Engineer: The target is a bacterial DUF5666 domain-containing protein: MSALTADKIRLTRGEQSKVQIEAALVTGQTVYVGSLVSWTTSGRVRAADNATGQQFAGVVEEIVNDTNGSISTATGNAAGTVRARIAYGHEVELDVRTAARTFTNLGKTVFADSDDDVTDATGAGTAAVRVRVGQLKQFTLANRSRAFVLLGVFGSTDAT

The starting design is an 80-residue minibinder: SRELQDAIRELARFPAFRSIRRELEALARDLESSSVEELFDGLRKIMRVGFGIPYGDVAARNQVLRVKQLLNDYILERES

Structure prediction before any mutation:
């Protein structure tokens, strides 16, 4: 499991289908450009992790602070003035956890392992489901450690 | 790649990119001979500077987006 510690520039394709939204960061939450993010009950976003019960919001393209305009890394505040511009509906190249690097996962839904990578494991135990990120479309490296994932569009079957 | 080269050279002329202007000019000049890793390093540098551009500088922000899209597609083409 690997969480981002800095902005990560990711390759994309299919951007003509991209939907962009803007949401405030959860107070105290730090995200980066390239973070996968999930919704919380406050209507703000946080970095996705391997926890269950969260809903995918998208990938962070830009972080905006009302006082400084565009910024790359920021921590949410109580006032909600630190906001992320988030996108989904397009393909983004993501890291793939080792156990998920199998061609049998193509076309299936993959899940957040962190704000950086995806897994085929649905969650801890039998009742809980990790954040569904999107459909696994194509491995991009010979060792299958990276793949395009269609964000927010799910396969008919979850990856195992 | 001529469109990408021109876009990078145009980006290099923006004041916001003064600190890496020589690197951008080299990237445009050496585009076809650069490795995929070198191209991606160039993209990272461009985006790192681009993140600091104020919202009101629409022209600079639009040129960053244009270069990002062209370079992204070029890198994907080279990897396929």
């Amino acid at each position: 499991m690997s969480a981002l510690t800095a902005d990560k520039i990711r390759l994309t394709r299919g951007e003509q289908s991209k939907v962009q939204i803007e949401a405030a960061l959860v107070t105290g939450q730090t995200v980066y450009v390239g973070s996968l993010v999930s919704w919380t009950t406050s209507g703000r976003v946080r970095a996705a992790d391997n926890a269950t019960g969260q809903q995918f919001a998208g990938v962070v393209e830009e972080i905006v602070n009302d006082t400084n305009g565009s910024i790359s890394t920021a921590t949410g505040n109580a006032a909600g003035t630190v906001r992320a511009r988030i996108a989904y509906g397009h393909e983004v190249e993501l890291d793939v956890r080792t156990a998920a690097r199998t061609f049998t996962n193509l076309g299936k839904t993959v899940f957040a392992d962190s704000d950086d990578d995806v897994t085929d494991a649905t969650g801890a135990g039998t009742a809980a489901v990790r954040v569904r990120v999107g459909q696994l479309k194509q491995f991009t490296l010979a060792n299958r450690s990276r793949a395009f994932v269609l964000l927010g569009v799910f396969g008919s079957t979850d990856a195992t | 790649s001529r469109e990408l080269q021109d876009a990078i050279r145009e980006l290099a002329r923006f004041p916001a990119f003064r600190s890496i202007r020589r690197e951008l000019e080299a990237l445009a000049r050496d585009l076809e001979s650069s490795s995929v890793e070198e191209l991606f390093d160039g993209l990272r540098k461009i985006m790192r500077v681009g993140f600091g551009i104020p919202y009101g500088d629409v022209a600079a922000r639009n040129q960053v987006l244009r270069v990002k899209q062209l370079l992204n597609d070029y890198i994907l083409e080279r990897e396929s």

Where do they meet?

Analyst: Mainly along the target loop from D7 to R13. Binder helix 3 lays F40, L43, R44, M47 and F51 against target I9, while helix 4 covers target L11 with N72, I75 and L76. Binder R61 and K68 form salt bridges with target E62 and E15. Every structure and binding effect here is computed, and none of these binders has been made or assayed.

Engineer: What do F14R and F51Y do in the first round?

Analyst: They are predicted to destabilize the complex. Binder F51 packs against target D7, I9, V33 and S72, with a backbone hydrogen bond to S70; tyrosine keeps only V33. Its hydroxyl may fit poorly there. Position 14 has no lasting target contact either way, though it could affect the fold.

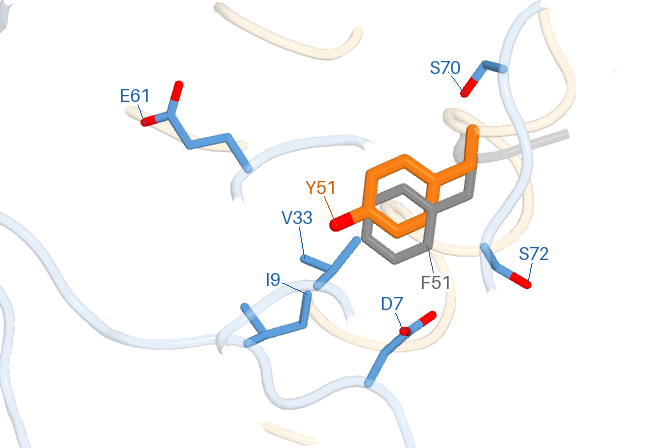
F51Y near target D7, I9, V33 and S72, with the old side chain gray, the new one orange and target residues blue. Only one of the repeated predictions is pictured each time, with dashes for its possible hydrogen bonds; only those that persist from model to model count as bonds in the text.

Engineer: And L43V with F51L?

Analyst: Strong destabilization is predicted, with no reliable binding arrangement. Both mutations shrink hydrophobic side chains that rest on target I9, which may leave it poorly covered.

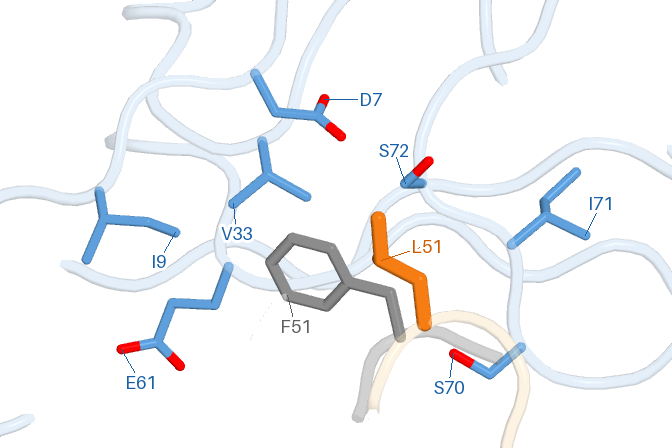
F51L overlaid on the parent pose near target I9, V33 and S72.

Engineer: What about L43E and N72R?

Analyst: This pair is predicted to destabilize the complex greatly, and its placement is uncertain. Binder L43 loses a nonpolar side chain beside target I9, where burying a charge would be costly. Arginine is also much longer than N72, which touches target L11 and hydrogen-bonds to the T12 backbone.

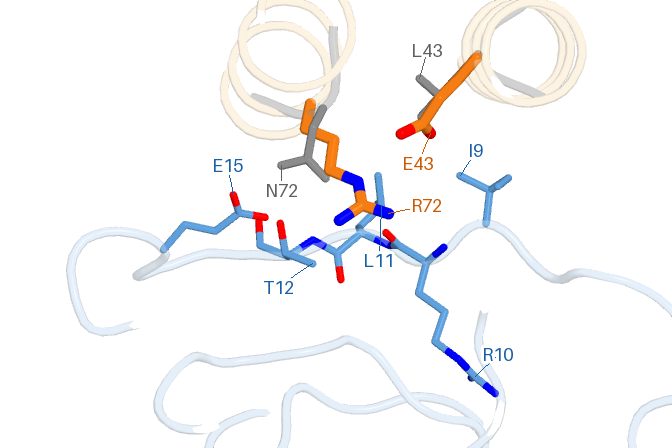
L43E and N72R overlaid on the parent pose near target I9, L11 and T12.

Engineer: How do M47S and I53E fare?

Analyst: They are predicted to be highly destabilizing, leaving no dependable pose. Serine probably cannot replace binder M47's reach to target I9. Binder I53 only grazes target S70, but the new charge could contribute too.

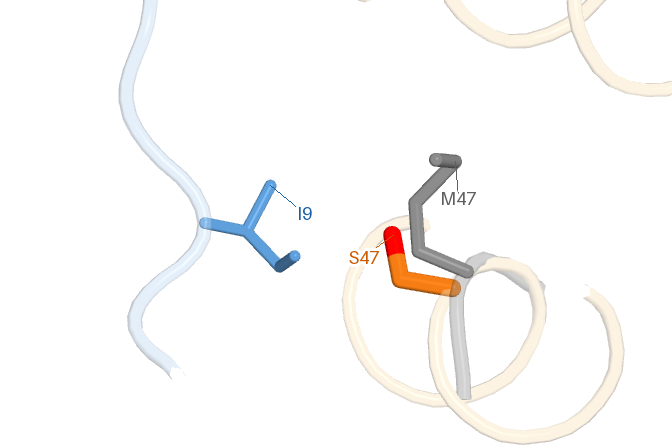
M47S overlaid on the parent pose beside target I9.

Engineer: Suppose F51L comes with R61S.

Analyst: The prediction is severe destabilization, without a trustworthy structure. Serine cannot keep binder R61's salt bridge to target E62, and leucine lacks the broad ring of F51. That ring may matter, although it is never changed alone.

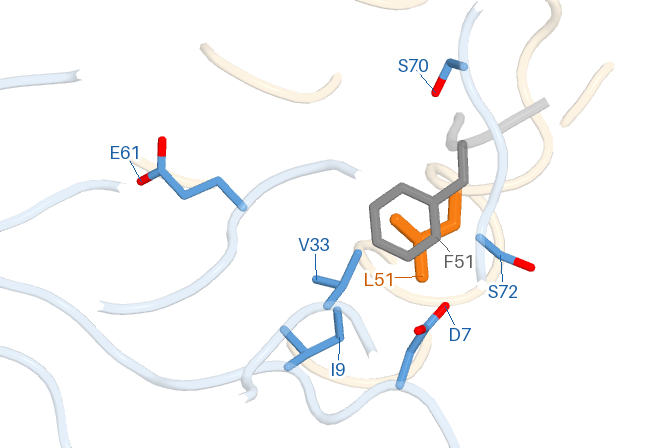
F51L near target D7, I9, V33 and S72.

Engineer: What happens with K68W and N72M?

Analyst: They are predicted to destabilize the complex sharply, and docking becomes unclear. Tryptophan removes the charge that pairs with target E15, and methionine cannot reproduce asparagine's hydrogen bond to the target T12 backbone. Either loss, or the added bulk, could be responsible.

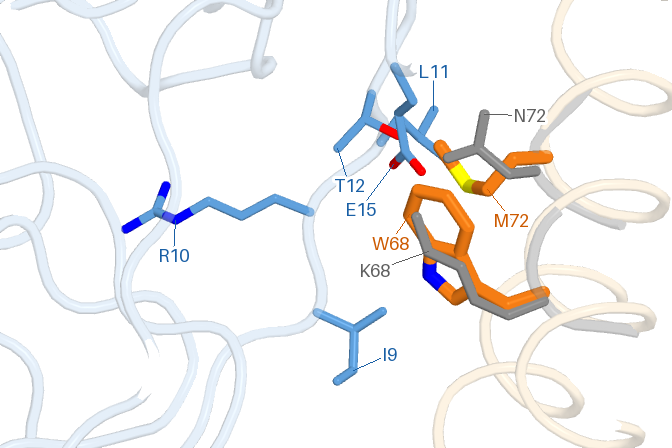
K68W and N72M overlaid on the parent pose near target R10, T12 and E15.

Engineer: And Y55F with R61H?

Analyst: A large destabilization is predicted, with no convincing pose. Binder Y55 lies against target V64 and G69 and hydrogen-bonds to R85, a bond phenylalanine cannot make. Histidine is shorter than arginine and mostly neutral, so it probably forfeits the bridge to target E62.

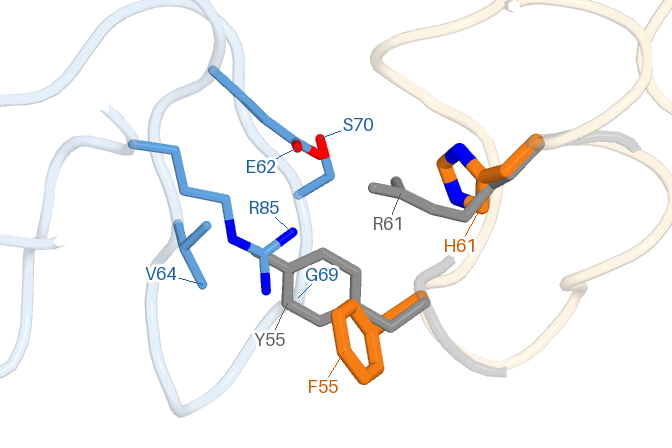
Y55F and R61H overlaid on the parent pose near target E62, V64 and R85.

Engineer: How about L76H and E79D?

Analyst: These are predicted to destabilize the complex substantially, leaving the binding mode unresolved. Binder L76 sits against target L11 and F148, a greasy patch that may disfavor polar histidine. Aspartate at 79 retains the negative charge near target E93.

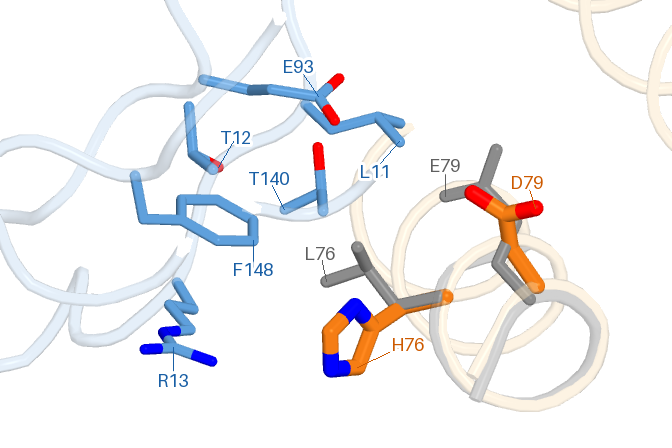
L76H and E79D overlaid on the parent pose near target L11, E93 and F148.

Engineer: What comes of Y55K and L76M?

Analyst: Again the prediction is heavy destabilization and an uncertain pose. Lysine removes the ring lying on target V64 and G69 and brings a positive charge toward R85. Methionine stays hydrophobic but changes the shape facing target F148. Their effects cannot be separated.

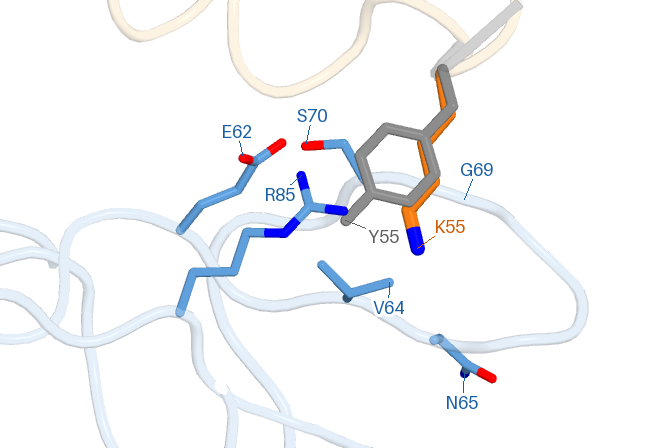
Y55K overlaid on the parent pose near target V64, G69 and R85.

Engineer: And F40I with E79Y?

Analyst: Together they are predicted to destabilize the complex. Binder Y79 replaces a repulsion from target E93 with a hydrogen bond, and packs on L11 and T140. However, binder I40 loses phenylalanine's contacts with target I9 and L11 and merely brushes R146. That loss may outweigh the gain.

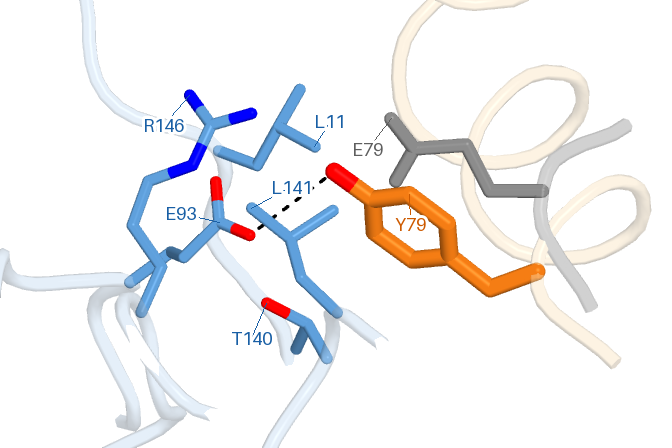
E79Y near target L11, E93 and T140.

Engineer: What do F40V and L76Y do?

Analyst: They are predicted to destabilize the complex markedly, with no settled arrangement. Both positions flank target L11: valine offers it less surface, while tyrosine may crowd the space beside target F148.

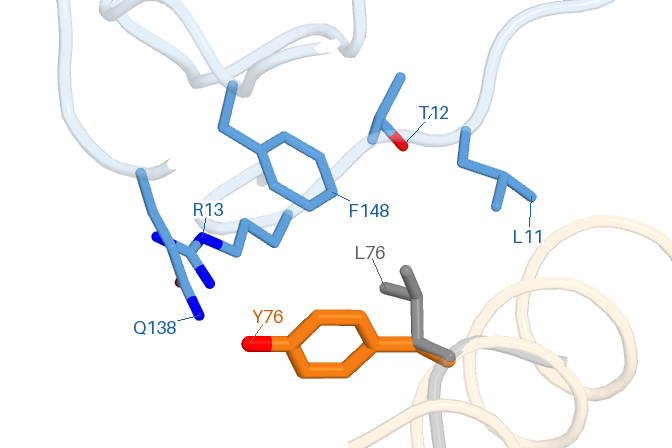
L76Y overlaid on the parent pose near target L11 and F148.

Engineer: How about L27F and K68R?

Analyst: This round is predicted to stabilize the complex, and both mutations enter the parent sequence. Binder 68 trades its salt bridge with target E15 for a hydrogen bond to the R10 backbone, which may help hold the loop. Position 27, in helix 2, makes no persistent target contact before or after, but could contribute through the fold.

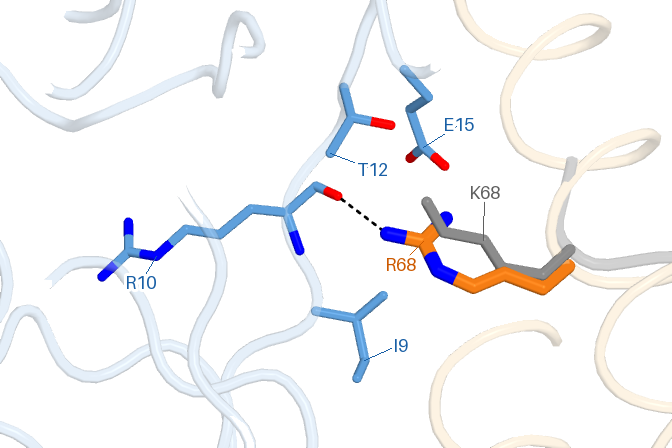
K68R near target R10 and E15.

Engineer: From there, what about G52A and R68E?

Analyst: Major destabilization is predicted, and the pose becomes unreliable. Glutamate cannot donate arginine's hydrogen bond to the target R10 backbone and may repel E15. Binder G52 just skims target S70, where an added methyl might not fit.

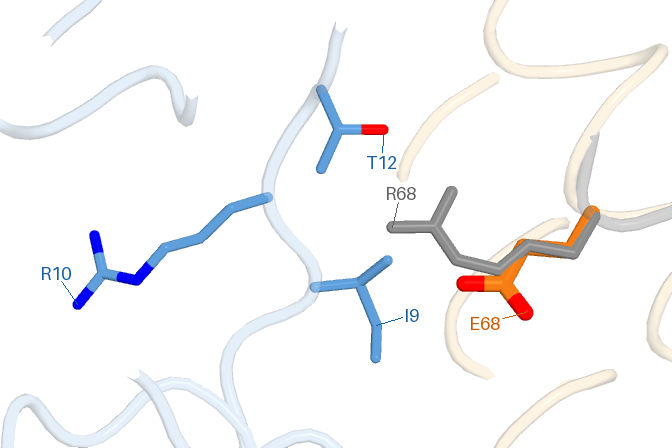
R68E overlaid on the parent pose near target I9, R10 and T12.

Engineer: And Y55R with E79L?

Analyst: They are predicted to stabilize the complex, so both carry forward. Binder R55 keeps the packing on target V64 and G69 and adds a salt bridge to E22, despite nearby R85. Binder L79 only brushes target L11 but removes the repulsion from E93. Binder R44 also regains contact with target I9. Since lysine at 55 appears in a destabilizing pair, positive charge there is no guarantee.

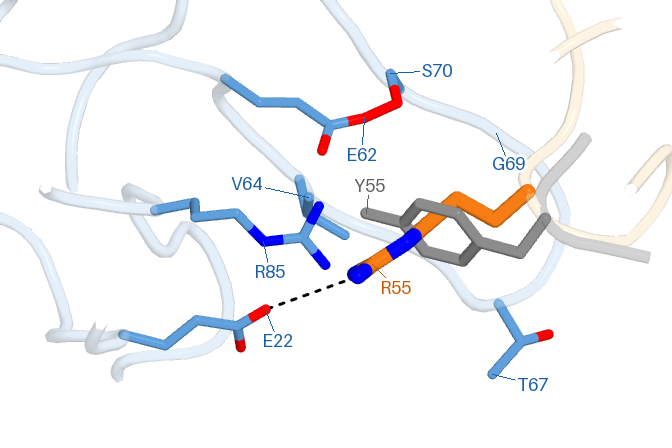
Y55R near target E22, V64, G69 and R85.

Engineer: What about R44Q and L76I?

Analyst: Stabilization is predicted, and both join the parent sequence. Binder Q44 still packs on target I9 and adds a hydrogen bond to its backbone, a plausible source of the gain. Binder I76 keeps target F148 but leaves L11, and L79 settles on target T140. Binder R55 loses target E22 and V64, so that salt bridge looks dispensable, while binder R61 is no longer close to target R85.

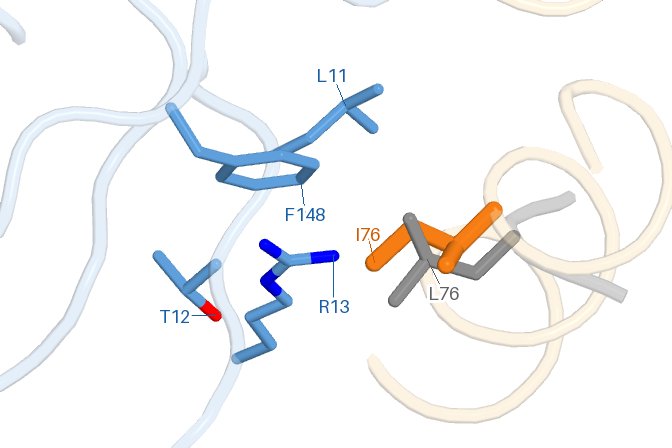
L76I near target L11 and F148.

Engineer: How do F40D and N72V fare?

Analyst: They are predicted to destabilize the complex severely. Binder D40 gives up target L11 for a salt bridge to R146, but also approaches the like-charged E93. Binder V72 keeps target L11 yet loses the T12 backbone bond. Binder R68 and R55 also release target R10 and G69, suggesting a wider loosening.

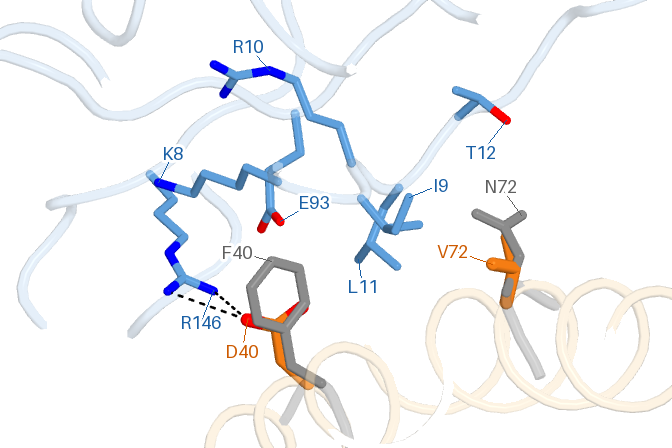
F40D and N72V near target L11, T12, E93 and R146.

Engineer: And E37K with F40N?

Analyst: Predicted stability is essentially unchanged, and the parent sequence stays. Binder 37 loses its salt bridge to target R146, N40 leaves target L11 and grazes I9, and R68 loses its target R10 bond. Binder I76 gains target R13, but the contacts do not really explain the tie. It does caution against blaming position 40 alone in earlier rounds.

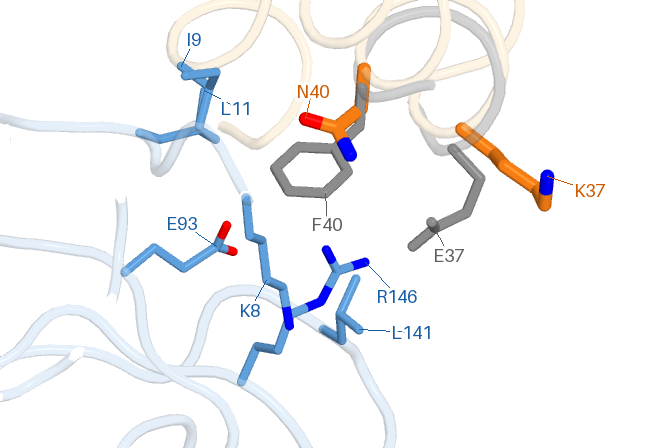
E37K and F40N near target I9, L11 and R146.

Engineer: Which design comes out best overall?

Analyst: The one carrying L27F, R44Q, Y55R, K68R, L76I and E79L, predicted to form a far more stable complex than the start, with a confidently modelled interface: SRELQDAIRELARFPAFRSIRRELEAFARDLESSSVEELFDGLQKIMRVGFGIPRGDVAARNQVLRVRQLLNDYIIERLS

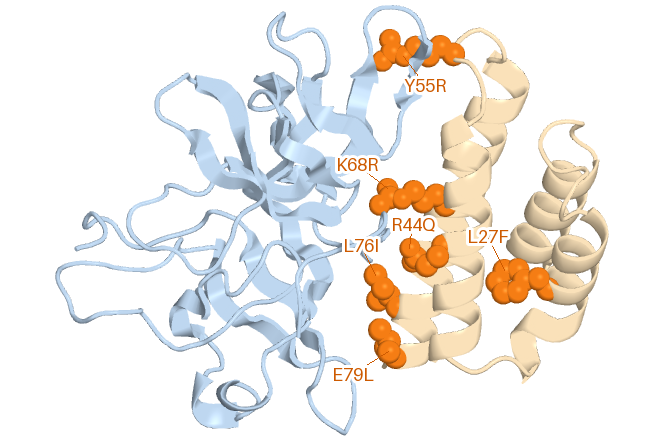
The final complex, with the target pale blue, the binder pale orange and side chains that differ from the start as orange spheres.

Engineer: So what does this target want from a binder?

Analyst: The predictions favor hydrophobic cover for its loop: binder L43, M47 and aromatic F51 around target I9, and F40 and I75 on L11, although position 40 has some latitude. They favor hydrogen-bonding side chains along that loop's backbone, with binder Q44, R68 and N72 reaching target I9, R10 and T12. Around this core, they favor binder R61 paired with target E62, R55 against G69, and aliphatic I76 and L79 against F148 and T140.

They disfavor smaller or charged replacements at binder 43, 47 and 51, losing the asparagine at 72, and probably acidic residues near target E93. Because every mutation comes with a partner, these preferences remain inferences about single positions.